# Substitutions in a minibinder against a DUF2199 protein

Our target is a DUF2199 domain-containing protein from Sphingobacterium.

Target sequence: MDTFICQNCGAEHTELPSLSFNAPFHYDILDPADKESLADKDDDFCVINHKDQIDYFIRVILQIPILDHDETLDYGVWVSVSKETIDDYRLIFSAKEAEEKSYFGMLCNEITDYEISTIGLYMQVSCQLNGYRPLLIPYESEHPLVQDWSNGISRDEAVRRVNSVT

Starting minibinder sequence: MRRRRKRKDLIEFLRRMAESLRSNFREFDDPPLLAAMDDSEKDDMREMMERFIRYMMKLLMKMMEEEQ

Predicted starting complex, target first:
Amino acid sequence: MDTFICQNCGAEHTELPSLSFNAPFHYDILDPADKESLADKDDDFCVINHKDQIDYFIRVILQIPILDHDETLDYGVWVSVSKETIDDYRLIFSAKEAEEKSYFGMLCNEITDYEISTIGLYMQVSCQLNGYRPLLIPYESEHPLVQDWSNGISRDEAVRRVNSVT
Amino acid sequence: MRRRRKRKDLIEFLRRMAESLRSNFREFDDPPLLAAMDDSEKDDMREMMERFIRYMMKLLMKMMEEEQ
Repeated sequence: MDTFICQNCGAEHTELPSLSFNAPFHYDILDPADKESLADKDDDFCVINHKDQIDYFIRVILQIPILDHDETLDYGVWVSVSKETIDDYRLIFSAKEAEEKSYFGMLCNEITDYEISTIGLYMQVSCQLNGYRPLLIPYESEHPLVQDWSNGISRDEAVRRVNSVT
Repeated sequence: MRRRRKRKDLIEFLRRMAESLRSNFREFDDPPLLAAMDDSEKDDMREMMERFIRYMMKLLMKMMEEEQ
């Protein structure tokens, strides 16, 4: 069983932590006053009411396979979705007995492990039955993130990414 | 550091977002990508692209106003 040294705590671990974003970039760039007046956000939902449009976001998981291992590097990220999608997803979220549902979304976080921006990548949003956050399935693309999703990354690379978050 | 650093970071971010948008737009015109989507997914994609473009234009206009 492979281990690594966690740079956050200094301890040796066997399981990789997830790399999580607390909000879509649209929220993060708002001034504190605008966050208070325009946005309604919790750990799983974010709605931003600009004067001329309303943006809807949900918290999801992107899993990158790790080669030759039964584990993934998980990114906790946000996607923008349609109003119909977030309304439907709220029902599924509340019931925790979701039908197998898939939605369309656009990735709204910049994953800095990649030099080419990850903002705007097209994603299928695949709901999970057990009340877990939905999983992302990227649409086909030459973007390195999508290639990593399709092909996997080495465990050494996954550990490097985890340790680069300081 | 001054508030100019925050604005400089926003300009760089907008450039990166614009490049990503151009890449996604080319893929939108690609028949294999469109063939992989049903009508509902295509409608959502168009809606999300319109909202994203509108948001980017809003950020750009705000940045230009602060320059004055």

Every structure and outcome here comes from prediction rather than measurement.

## M48V

We begin in the binder's third helix with M48V, which is predicted to strengthen binding. The methionine lies against target S80, V81, S82, F104 and M106, and valine keeps all but S82. Nearby, binder D44 gains contact with target S82 and a hydrogen bond to T85, although it also approaches the like-charged E84. Perhaps the shorter side chain lets the helix settle more comfortably. This mutant becomes our working design.

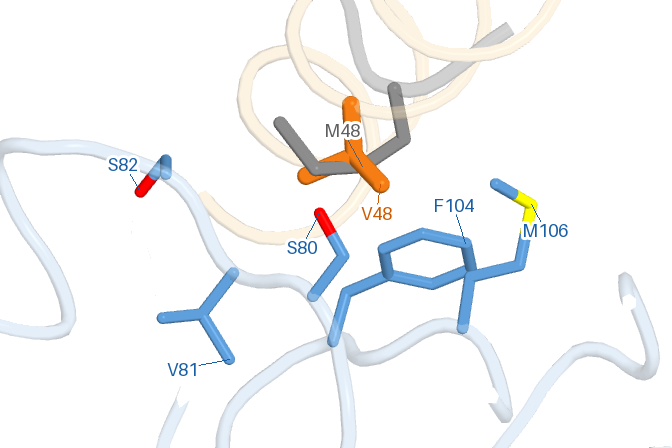
M48V beside target S80, V81, S82, F104 and M106, with the old side chain gray, the new one orange and target residues blue. Only one of the repeated predictions is pictured each time, with dashes for its possible hydrogen bonds; the discussion ignores those that don't recur across predictions.

## K58R

Further along that helix, K58R leaves predicted binding about the same. Either side chain forms a salt bridge with target D52, so the positive charge seems to do the same job. Arginine also touches target H50, while binder Y55 slips away from target I29. We keep the lysine.

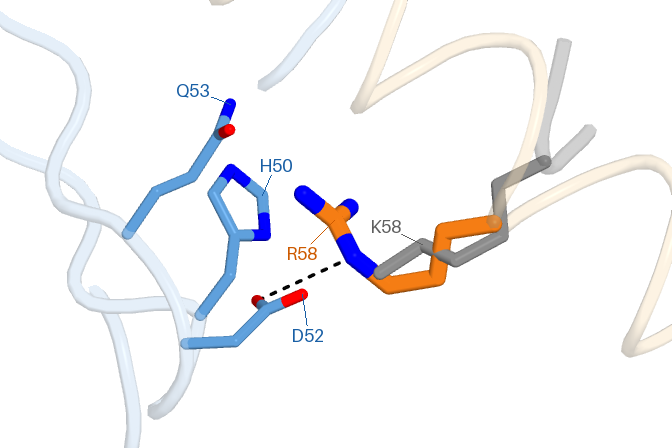
K58R with target H50, D52 and Q53.

## F13Q + M17I + D44Q

Together, F13Q + M17I + D44Q make no appreciable difference to predicted binding. In the first helix, Q13 stays against target F25 and adds a hydrogen bond to target E110, while I17 reaches target F25 as well as I119. In the third, Q44 trades hydrogen bonds with target S82 and T85 for one to the F104 backbone. New contacts need not mean a better design, and we leave these substitutions behind.

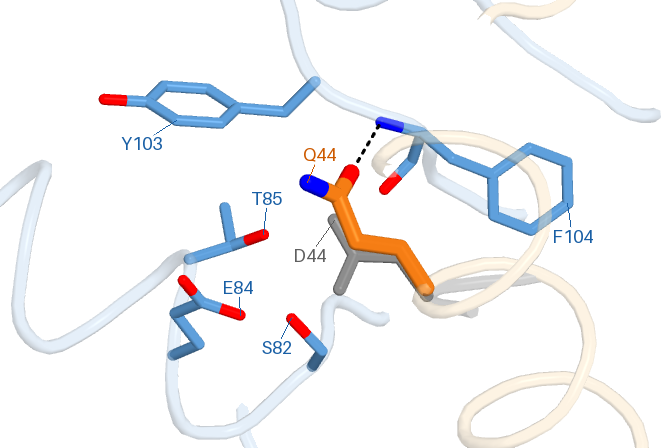
D44Q among target S82, E84, T85, Y103 and F104.

## K6R + F52Q + Y55F

Our next mutant, K6R + F52Q + Y55F, is predicted to strengthen binding. Consider position 52, where phenylalanine rests against target H26, M106 and I119. Glutamine retains M106 and forms hydrogen bonds with target H26, D55 and S80, plausibly satisfying polar groups that the ring cannot.

One turn along, F55 keeps the tyrosine's contacts with target H26, I29 and H50 and adds target F25. Position 6 has no lasting contact either way. We cannot divide the credit, and all three substitutions enter the working design.

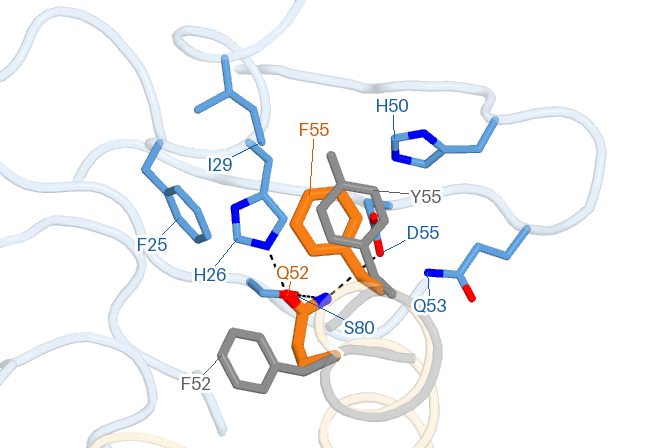
F52Q + Y55F with target F25, H26, I29, H50, D55 and S80.

## M45L

Now take M45L, in the third helix: it is predicted to weaken binding. Both side chains lie against target F104 and Y122, so the local contacts don't explain the result. Elsewhere there are gains and losses, with binder N24 giving up target S117 and L121 while picking up Y122. Methionine stays.

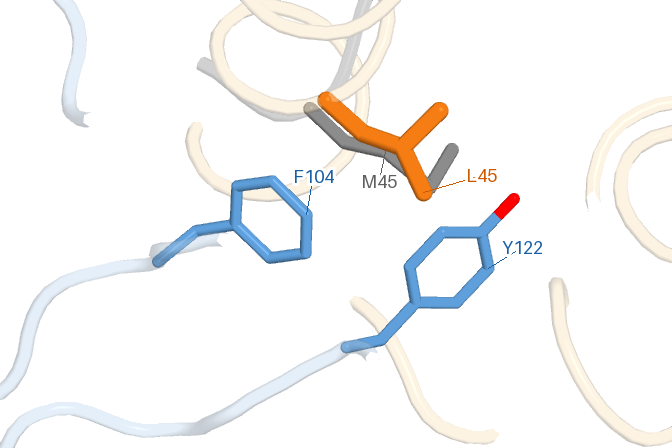
M45L against target F104 and Y122.

## M49R + M56F

The pair M49R + M56F is predicted to strengthen binding. Both sit in the third helix. M49 only grazes target M106 and Y122, whereas arginine makes a hydrogen bond to Y122. M56 touches just target F25, whereas phenylalanine spans F25, H26 and I119, a patch that should suit a broad, flat ring. Binder E41 also gains a hydrogen bond to target Y139. Either substitution could be responsible, and we carry both forward.

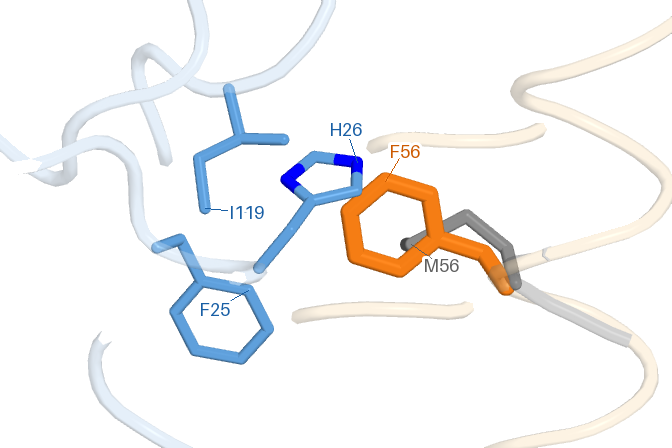
M56F beside target F25, H26 and I119.

## M45L + L59A

Combining M45L + L59A is predicted to weaken binding. Position 45 again keeps its partners, target F104 and Y122. Further down the helix, L59 covers target F25 and I29, but alanine scarcely reaches I29. Losing that hydrophobic cover is a plausible cost, though M45L was already unfavorable alone, so we cannot blame alanine specifically. We adopt neither.

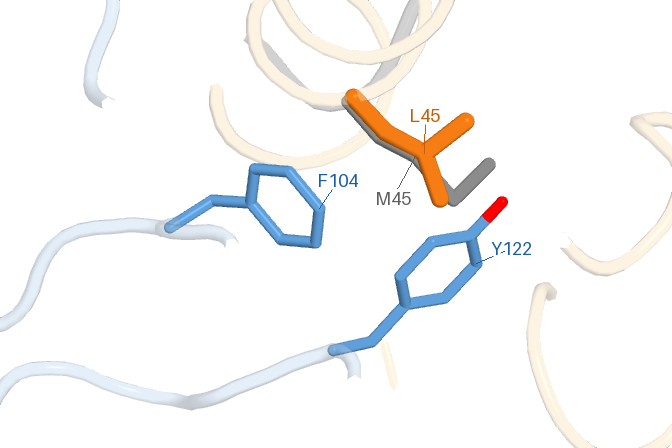
M45L with target F104 and Y122.

## L10I + D44Q

With L10I + D44Q, predicted binding holds roughly level. Position 10, in the first helix, has no consistent target partner before or after. Glutamine at 44 removes a negative charge near target E84 and bonds to the F104 backbone, but surrenders the aspartate's hydrogen bonds to target S82 and T85. Those effects may cancel. The working design stands.

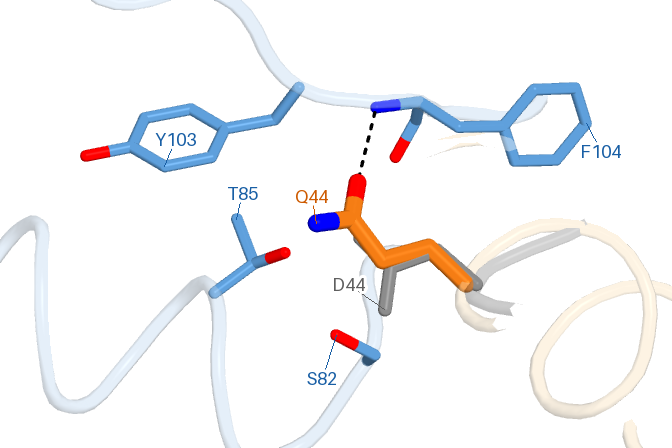
D44Q beside target S82, T85, Y103 and F104.

## D44H + Q52K + R54T

Next comes D44H + Q52K + R54T, which is predicted to weaken binding severely. In the working design, all three positions make hydrogen bonds: D44 to target S82 and T85, Q52 to target H26, D55 and S80, and R54 to target Q53. The mutant cannot be placed reliably on the target, so we have no new contacts to read. Lysine cannot accept hydrogen bonds as glutamine does, but that is only one possible cause. We discard this mutant.

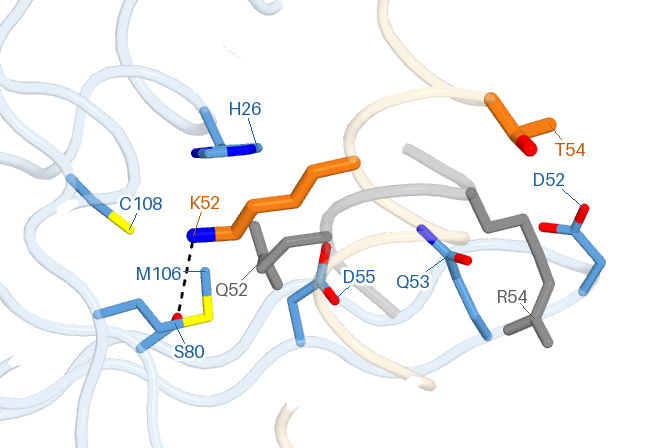
Q52K + R54T among target H26, D52, Q53, D55, S80 and M106.

## F25Q + E41T + V48H

F25Q + E41T + V48H is predicted to weaken binding by a wide margin. Beforehand, the binder's own F25, in a loop, rests on target M106 and G120. E41 bonds to target S102, Q124 and Y139, and V48 nestles among target residues including V81, F104 and M106. Afterward, the binding arrangement is too uncertain to describe. Bulky, polar histidine may fit the valine's site poorly, and threonine may lack glutamate's reach, but neither is tested alone. None of the three is kept.

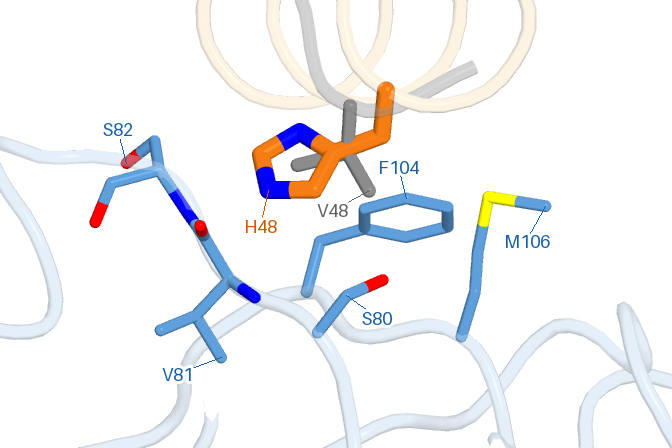
V48H with target S80, V81, S82, F104 and M106.

## D44Q

What about D44Q alone? Predicted binding is essentially unchanged. Again the hydrogen bonds to target S82 and T85 give way to one with the F104 backbone, and the like-charge pairing with target E84 disappears. Binder E41 also loses its bond to target Y139. This site apparently accommodates acid or amide, and we stay with aspartate.

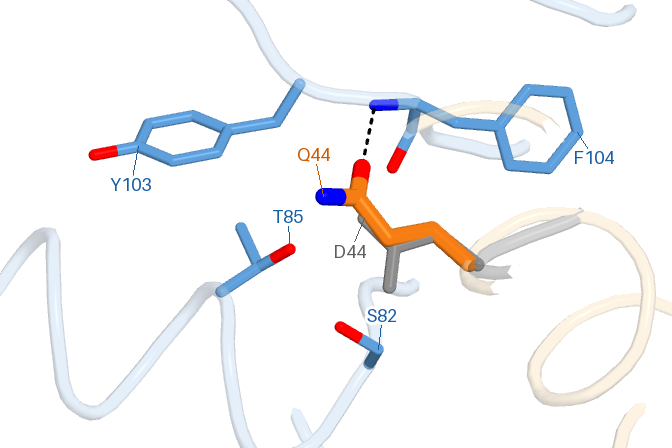
D44Q near target S82, T85, Y103 and F104.

## R49M + F55W + F56Y

The mutant R49M + F55W + F56Y is predicted to weaken binding. Restoring methionine at 49 removes the hydrogen bond to target Y122, and binder E41 loses its bond to target Y139. The larger aromatics keep the same partners: target F25, H26, I29 and H50 for position 55, and F25, H26 and I119 for 56. The lost bonds offer an explanation, although poorer ring fit could contribute. We keep the working design.

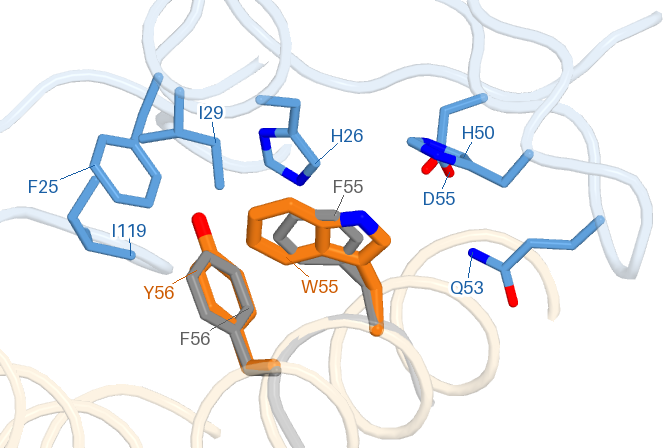
F55W + F56Y against target F25, H26, I29, H50 and I119.

## L10I

On its own, L10I has little effect on predicted binding. Neither leucine nor isoleucine holds a contact with the target, and nothing shifts elsewhere at the interface, as we might expect from such a conservative exchange. Leucine remains.

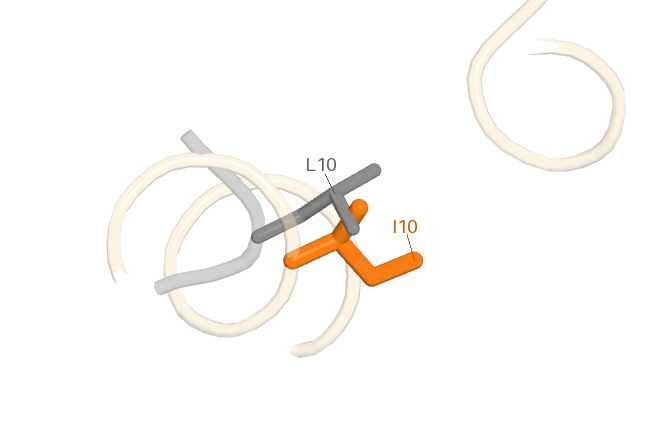
L10I, with no target residue near enough to draw.

## R16N + E41Q + F55L

Taken together, R16N + E41Q + F55L are predicted to weaken binding. Each gives something up. In the first helix, R16 makes a salt bridge with target E110 and a hydrogen bond to the E115 backbone, and the short, neutral asparagine makes neither. Q41 keeps target S102 but loses Q124 and Y139. L55 retains target H26 and H50 but lets go of the hydrophobic F25 and I29. Any of these losses could matter, and we set the mutant aside.

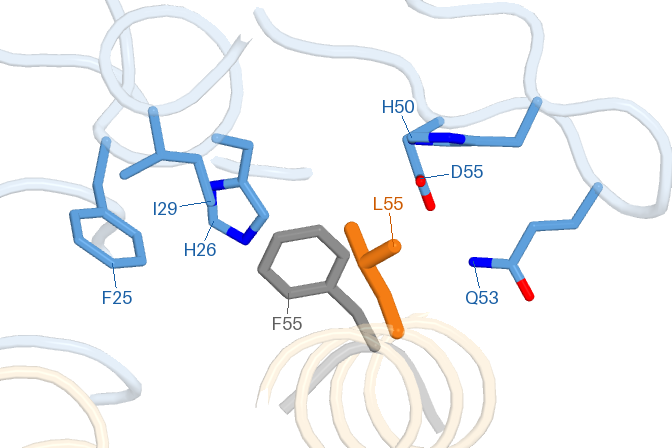
F55L beside target F25, H26, I29 and H50.

## D44Q + M45L

For D44Q + M45L, predicted binding comes out about even. Q44 makes its familiar switch to the backbone of target F104, and L45 still meets target F104 and Y122. So leucine at 45 does not always bring a penalty. Its effect may depend on its neighbors, though the contacts don't show how. Neither substitution goes forward.

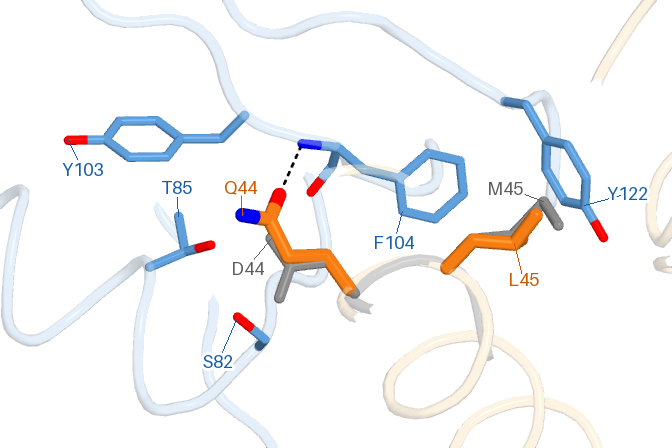
D44Q + M45L with target S82, T85, Y103, F104 and Y122.

## R16N + E47M + R51E

We turn to R16N + E47M + R51E, which is predicted to weaken binding. Position 16 again loses its salt bridge to target E110. In the third helix, methionine at 47 gives up a hydrogen bond to the backbone of target K83. R51 pairs with target D55 and bonds to the backbones of target I54 and V81; glutamate forfeits those interactions and puts a negative charge beside D55. Repulsion probably contributes, but we cannot separate it from the other losses. The working design is unchanged.

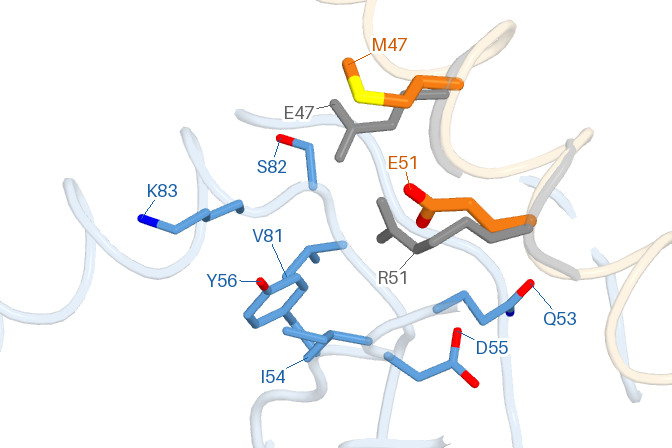
E47M + R51E among target Q53, I54, D55, Y56, V81, S82 and K83.

## R26E + F28D + D44Q

Introducing R26E + F28D + D44Q is predicted to weaken binding. In the binder's loop, R26 lies against target Y122 and bonds to the backbone of target E140, while glutamate finds no stable partner. Binder S20 and N24 also lose hydrogen bonds to the backbone of the target loop containing I119. Position 28 has no lasting contact either way, and Q44 makes its usual exchange. Since D44Q alone is neutral, the loop substitutions are the likelier cause. We take none of them.

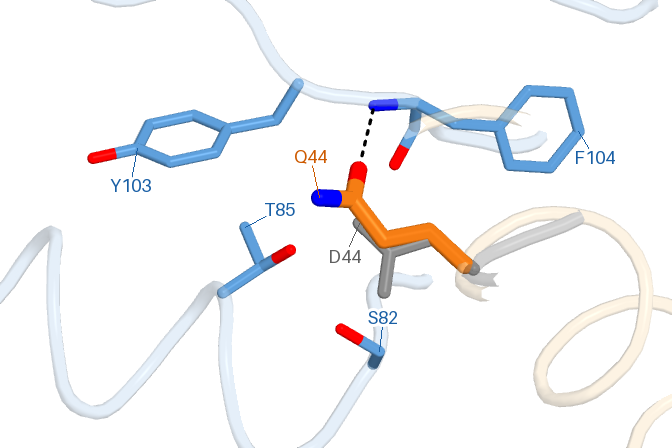
D44Q alongside target S82, T85, Y103 and F104.

## What this target wants from a binder

Our best design carries K6R + M48V + M49R + F52Q + Y55F + M56F. It is predicted to bind far more strongly than the starting design, with a confidently modelled interface.

Final sequence: MRRRRRRKDLIEFLRRMAESLRSNFREFDDPPLLAAMDDSEKDDMREVRERQIRFFMKLLMKMMEEEQ

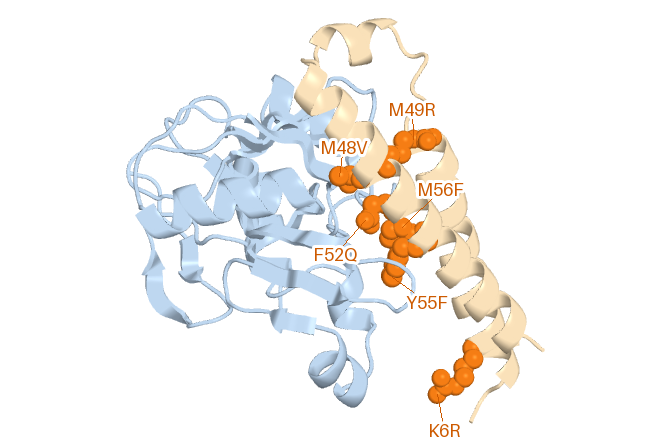
The final complex, with the target pale blue, the binder pale orange and side chains that differ from the start as orange spheres.

The binder's third helix carries most of the interface. There the predictions favor compact valine at 48, against target V81, F104 and M106, the only gain traced to a single substitution. In combination, they favor phenylalanines at 55 and 56 and leucine at 59 over the patch around target F25. They also favor hydrogen-bonding side chains: glutamine at 52 for target H26, D55 and S80, arginine at 49 for target Y122, and glutamate at 41 for target S102, Q124 and Y139.

Around these, the predictions support keeping arginines at binder positions 16, 26 and 51, near target E110, E140 and D55 respectively. Methionine is the safer choice at 45. There is latitude for aspartate or glutamine at 44, lysine or arginine at 58, and leucine or isoleucine at 10.

What should we avoid? With the caution that these changes come in groups, the predictions argue against reversing the charge at 26 or 51, shortening the arginine at 16, and trimming the hydrophobic side chains at 55 and 59. They least favor the combinations that put histidine at 48 or lysine at 52 while also replacing other hydrogen-bonding residues of the third helix.